Mutations in a minibinder against a YcnI-like domain-containing protein

The target was a YcnI-like domain-containing protein from Acidobacteriota.

Target sequence: MKSAVFGVALTLLSAQLAFAHIRIVPAESSPGAREKYTMRVPNEKQVATIRIEGEIPGGVNVYDFEFKPGWKLDFKKDDKGRIVGAVWTGRIVPYEFVEFGMLGLNDKDSTSLVWKFIQYYEDGTKEEFTGPAGSRLPSPVTALTPAKK

Starting binder sequence: QSLLARYKKQARETVRAGLSDPESATAVFARKHGYTEKDLQKEFLKLQQQNPDKKEFSEGDFVSFLVSQ

In silico complex, binder last:
Amino acid sequence: MKSAVFGVALTLLSAQLAFAHIRIVPAESSPGAREKYTMRVPNEKQVATIRIEGEIPGGVNVYDFEFKPGWKLDFKKDDKGRIVGAVWTGRIVPYEFVEFGMLGLNDKDSTSLVWKFIQYYEDGTKEEFTGPAGSRLPSPVTALTPAKK
Amino acid sequence: QSLLARYKKQARETVRAGLSDPESATAVFARKHGYTEKDLQKEFLKLQQQNPDKKEFSEGDFVSFLVSQ
């Protein structure tokens, strides 16, 4: 009766969303390294993206954010005034993407960075890229592999 | 189903999902360091067995485990 039909519809929707997620490039860096991280934000809906909210992982100190014409950047700070997140406000229309650079210094003792983003759309919907491995909307991850001697 | 069977199923599904995105940390790590899909499944199973209290693993958890090997 109903389960197979529901499962097929859900599978098709999930497959369509898998290729338009927010990413952090590169996906591998080294502990203690200075690295330029790129947040790639594709617009995967037929309505515009208007805001991206991000959390900076504790394993990287992001000290500079790329100036992007047409975008407003606001920082989230903790109670000591350190930047722990950012909010990018602007517009990405269907079939477009935008990239945002961040300059970081990787922690010397971390083995991965787990980034968290929320993408807000002009119709009031959002996508939270905060999920576990294999989920529909996973957190982007950077491996921190020790440099070979 | 037995616990081991559930672990193996989760490992297969999680690794397959990670590898379906060639730019994921899992896929990039696997190509750079010579891990096959079966290698990754074996490593994920080790991670599950070392953390029996944990029901979900982020890709960060898995990648950190791989880096530590």

All structures and mutational effects were computed, and none was measured in the laboratory.

The binder mutation Glu59Leu decreased predicted affinity relative to the starting design, which served as the parent sequence. Glu59, in helix 4, had rested against target Ala133 and Val141. Although leucine might seem suited to these nonpolar neighbours, the mutant could not be placed reliably on the target, leaving the loss unexplained.

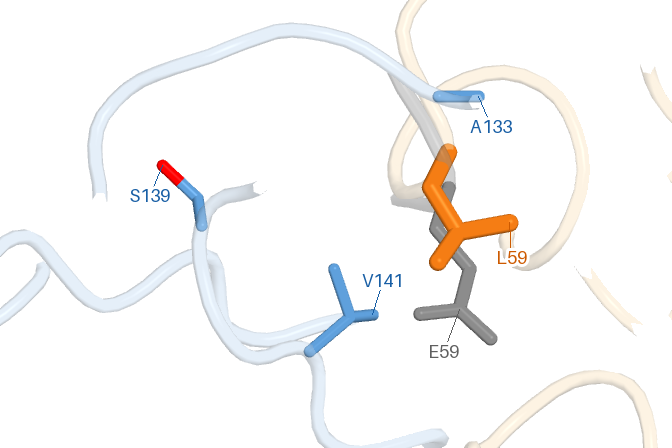
Glu59Leu near target Ala133, Ser139 and Val141, with the old side chain in gray, the new one in orange and target residues in blue. Throughout, dashed lines are the polar contacts of just the one model drawn; the text goes by what most predictions agree on, which may be fewer bonds.

Ser58Asn was predicted to be harmless, but offered no advantage and was not retained. This loop serine had only grazed target Pro132 and Ala133, and the asparagine made no consistent contact, so little was given up or gained.

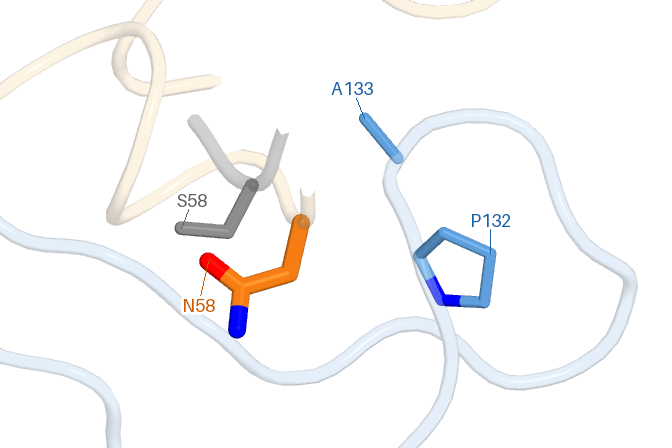
Ser58Asn with target Pro132 and Ala133.

Glu23Gln/Gly60Glu was strongly disfavored by the calculation. Binder loop residue Glu23 had formed a salt bridge with target Arg23, and the backbone of Gly60 in helix 4 had hydrogen-bonded to target Ser112. The mutant gave no dependable binding geometry. Neutral glutamine cannot form the ion pair, and glutamate may not fit where glycine sat, but these effects were not separated.

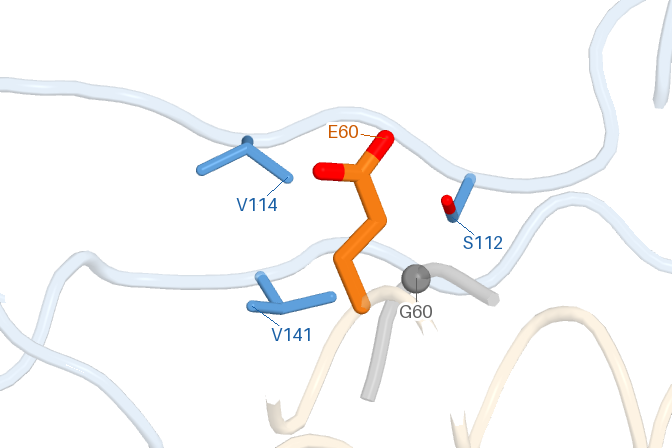
Gly60Glu with target Ser112, Val114 and Val141.

With Glu23Asp/Val28Lys, predicted affinity decreased sharply. Aspartate kept the negative charge but had less reach toward target Arg23, while lysine put a long, charged chain where Val28 of helix 2 had met target Ala27. Either could have been responsible, and the modelled complex was too uncertain to show new contacts.

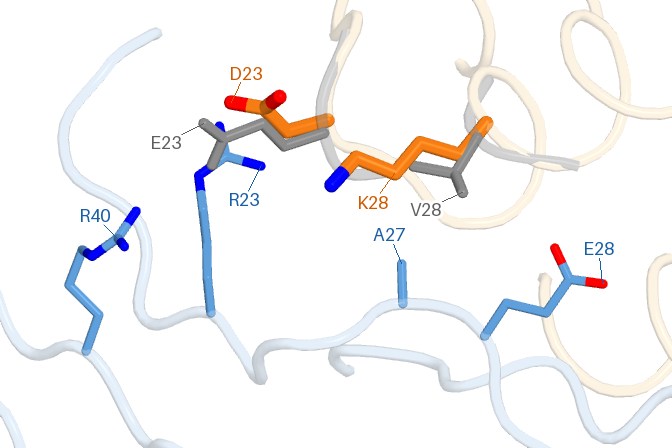
Glu23Asp/Val28Lys with target Arg23, Ala27, Glu28 and Arg40.

Ser24Thr/Glu56Asp left predicted affinity essentially unchanged, and the parent sequence was kept. Both were conservative changes in binder loops. Thr24, like the serine, stayed at the fringe near target Ala27. Asp56 sat more closely against target Pro132 than the glutamate had, but binder Glu59 lost contact with target Ala133, perhaps offsetting this.

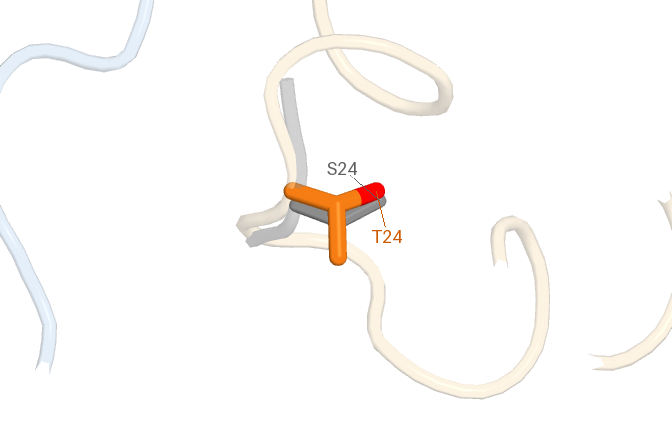
Ser24Thr, with no target residue near enough to be drawn.

The mutant Ala17Gly/His33Tyr was inferior by the score. Removing the methyl group of Ala17 in helix 1 left only a glancing contact with target Gly134. In helix 2, His33 had hydrogen-bonded to target Glu28, whereas the tyrosine merely brushed target Thr145. Each mutation thus gave up an interaction, and either loss could account for the result.

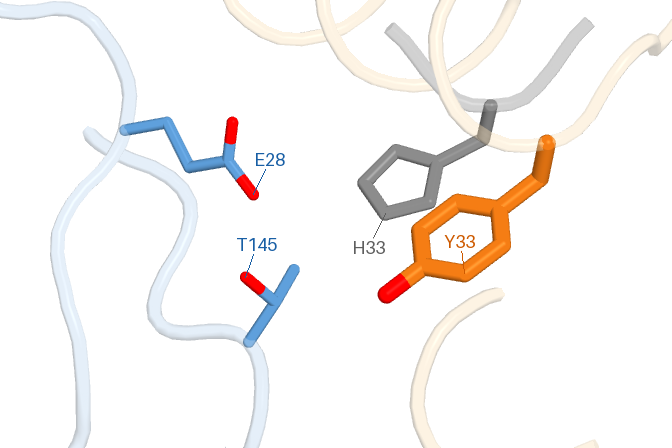
His33Tyr with target Glu28 and Thr145.

His33Gln/Ser64Thr was predicted to be very harmful. It altered the hydrogen-bond partner of target Glu28 together with Ser64 of helix 4, which had bonded to target Thr111 and Ser112. Both replacements can form hydrogen bonds, so their shapes may have been the difficulty, although no reliable complex was obtained to confirm this.

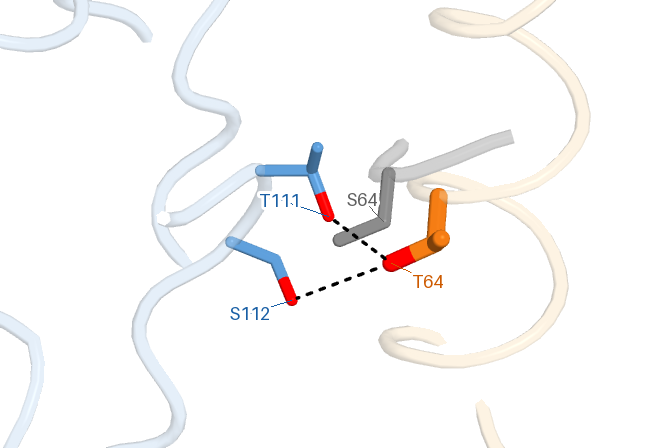
Ser64Thr with target Thr111 and Ser112.

Ala17Leu/Lys32Ile produced a large decrease in predicted affinity, and its position on the target was uncertain. Lys32 of helix 2 had lain against target Glu28 and formed a salt bridge with it, which isoleucine cannot do. Leucine may also have crowded target Gly134, so the loss could not be assigned to charge alone.

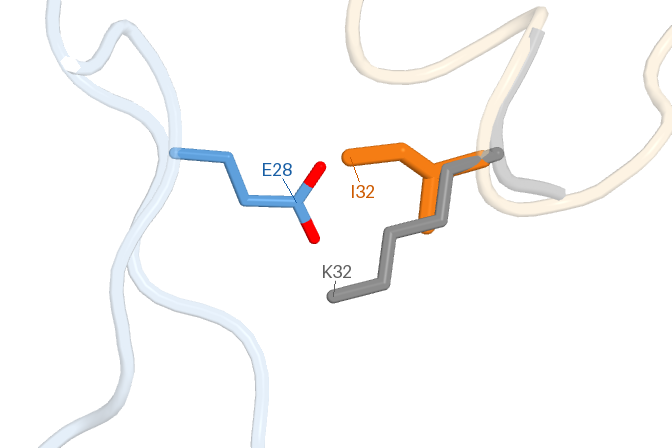
Lys32Ile with target Glu28.

Phe29Asp/Val67Ile was far inferior to the parent sequence by the score. Phe29 of helix 2 had lightly touched target Glu28, Ala143 and Thr145, and Val67 of helix 4 had leaned on target Thr111 and Leu144. The mutant had no well-defined binding mode. Repulsion between the aspartate and target Glu28 was a plausible cause, though the bulkier isoleucine may have contributed.

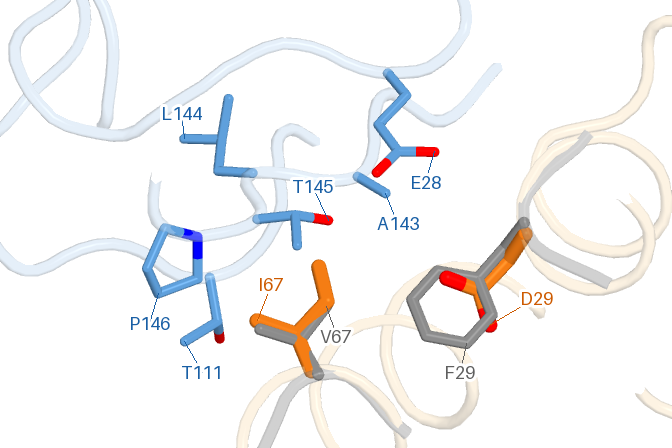
Phe29Asp/Val67Ile overlaid on the pose of the parent sequence, with target Glu28, Thr111, Ala143, Leu144, Thr145 and Pro146.

Phe29Met/Ser58Asn increased predicted affinity and became the parent sequence. Binder Met29 settled against target Ala143, which the phenylalanine had hardly reached, and binder Asn58 now met target Val114, while binder Glu59 lost contact with target Ala133. Since Ser58Asn alone had been neutral, the gain appeared to require Met29, by itself or together with Asn58. A flexible nonpolar chain may follow this target strand better than a rigid ring.

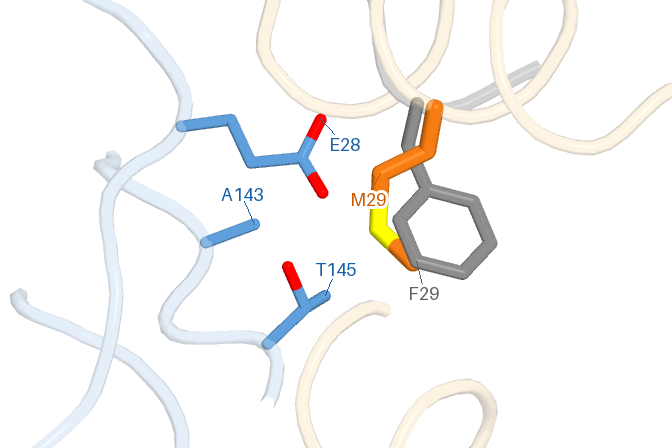
Phe29Met with target Glu28, Ala143 and Thr145.

Phe57Ala, made in this new parent sequence, was disfavored by the calculation. Binder loop residue Phe57 had shared a backbone-to-backbone hydrogen bond with target Ala133, whereas the alanine made no lasting contact. Binder Thr14, Glu56 and Asn58 also lost their contacts with target Ala133, Pro132 and Val114, respectively. Binder Glu59 and Val67 regained contact with target Ala133 and Leu144, but this did not compensate. Because alanine has the same backbone groups, the ring probably served to hold the loop in shape.

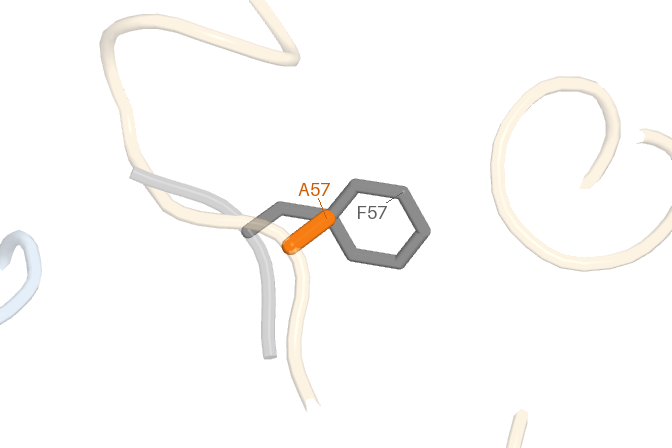
Phe57Ala, with no target residue within drawing distance.

For Glu56Trp, predicted affinity decreased. Tryptophan lay against target Pro132, as the glutamate had, but the adjacent binder Phe57 lost its backbone bond to target Ala133, and binder Thr14 and Asn58 lost their packing contacts. A new contact between binder Pro22 and target Phe19 did not make up the difference. The large indole ring may have displaced the loop.

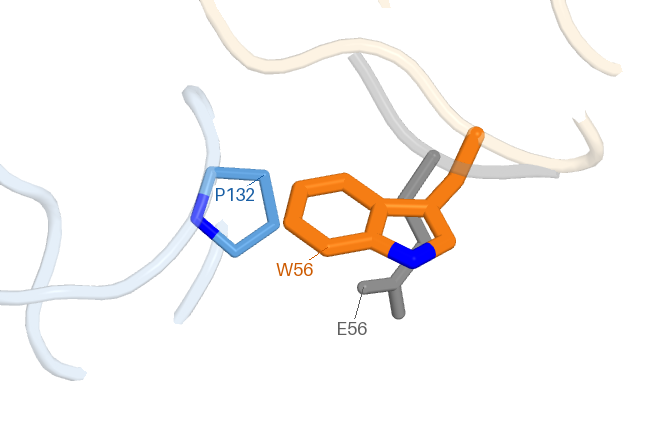
Glu56Trp with target Pro132.

Ala17Tyr/Gly60Ala was predicted to be severely harmful. Both new side chains made contact, tyrosine with target Gly134 and alanine with target Val141. However, the backbone bonds from binder Gly60 to target Ser112 and from binder Phe57 to target Ala133 disappeared, as did the packing of binder Thr14 and Glu56. Added bulk at either mutated site may have held neighbouring parts of the two surfaces apart.

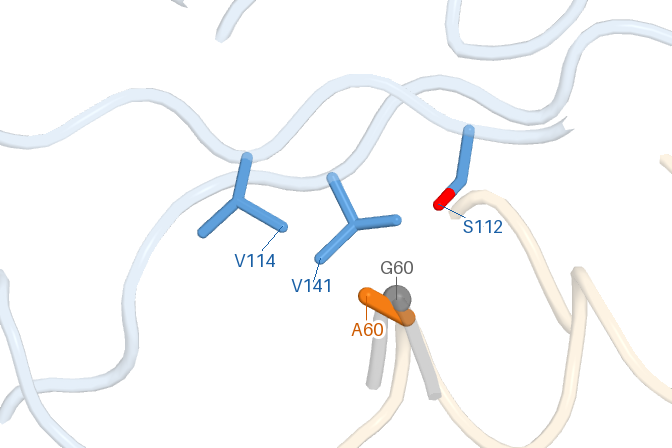
Gly60Ala with target Ser112, Val114 and Val141.

Gly18Leu was favored by the calculation and was carried forward. This helix 1 glycine had made no consistent contact, whereas leucine reached target Ala133. The added nonpolar contact, perhaps helped by the greater helix propensity of leucine, apparently outweighed the loss of packing between binder Val28 and target Ala27.

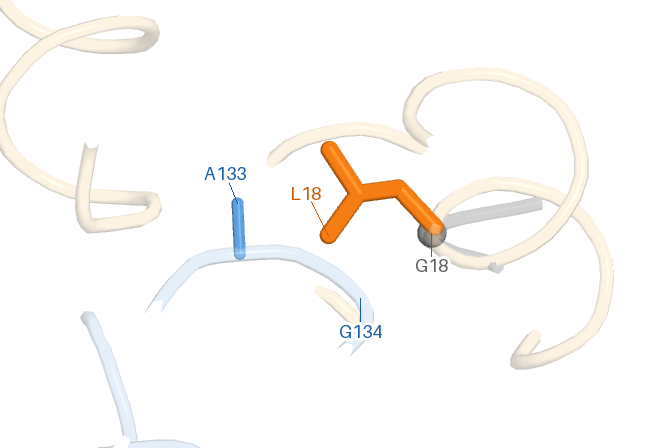
Gly18Leu with target Ala133 and Gly134.

Ser64Asn/Val67Gln was predicted to be helpful, and both helix 4 mutations entered the parent sequence. Asn64 kept the hydrogen bonds to target Thr111 and Ser112 and also bonded to the backbone of the latter. Valine had only rested on target Thr111, but glutamine bonded to the backbone of target Thr111 and Leu144 while lying against target Thr111 and Thr145. Elsewhere, binder Val28 gained contact with target Glu28, binder Gly60 lost its bond to target Ser112, and binder Val63 lost contact with target Val141. Amides can both donate and accept hydrogen bonds, which probably suited the accessible backbone of these target loops, though neither mutation was tested alone.

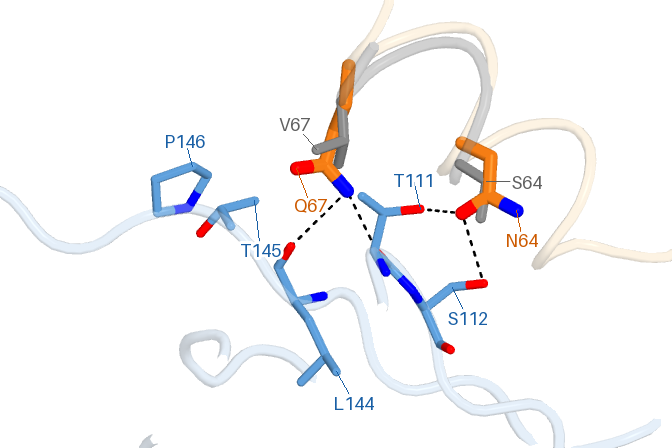
Ser64Asn/Val67Gln with target Thr111, Ser112, Leu144, Thr145 and Pro146.

Ser20Ala/Lys42Asp was about equal to the parent sequence by the score and was not adopted. Ser20 of helix 1 had only skimmed target Phe19, and the alanine made no regular contact. Position 42 in helix 3 did not engage the target with either charge, consistent with the neutral result.

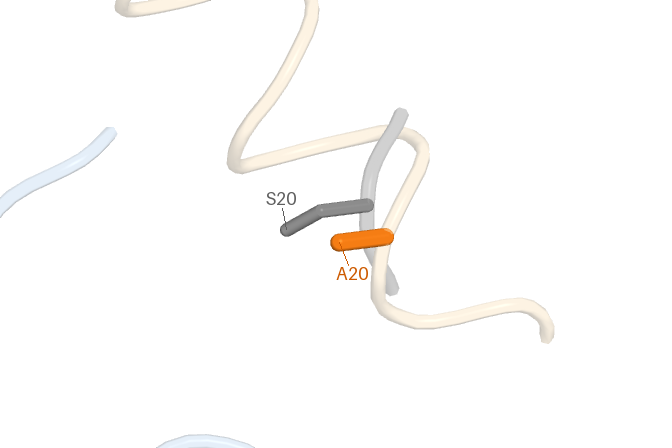
Ser20Ala, with no target residue close enough to appear.

The best design overall was Gly18Leu/Phe29Met/Ser58Asn/Ser64Asn/Val67Gln. It was far superior to the starting design by the score, and its interface was predicted with confidence.

Final binder sequence: QSLLARYKKQARETVRALLSDPESATAVMARKHGYTEKDLQKEFLKLQQQNPDKKEFNEGDFVNFLQSQ

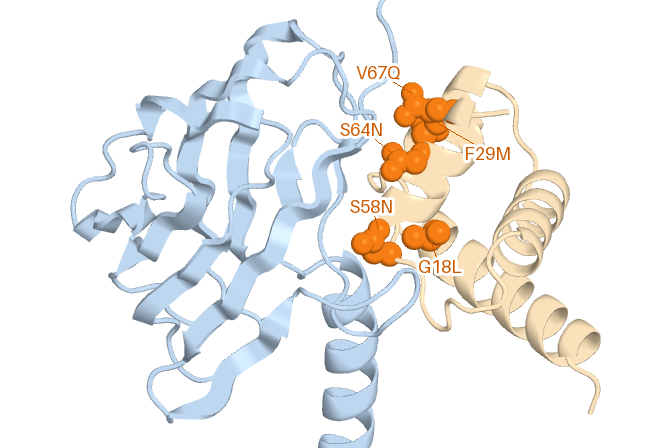
The whole final complex, with the target in pale blue, the binder in pale orange and the side chains that differ from the start as orange spheres.

Taken together, the predictions favored a binder with nonpolar side chains facing small hydrophobic target residues: Leu18, alongside Thr14, on target Ala133, Ala25 on target Val141, and Met29 and Val63 on target Ala143. They favored the pair of amides at binder positions 64 and 67, hydrogen-bonded to target Thr111, Ser112 and Leu144. The best design also kept complementary charges, with binder Asp21 and Glu23 paired with target Arg23, binder Glu23 also with target Arg40, and binder Lys32 with target Glu28. In the binder loop beside target Pro132 and Ala133, phenylalanine at position 57 appeared to support a backbone hydrogen bond.

The predictions argued against trimming binder Phe57 to alanine, enlarging Glu56 to tryptophan or replacing Glu59 with leucine. Less certainly, because the evidence came from paired mutations, they favored keeping the binder's small Ala17 and Gly60, preserving Glu23, Lys32 and His33, and avoiding lysine at position 28 or aspartate at position 29. Larger side chains were disfavored where their new contacts came at the cost of the backbone bond to target Ala133.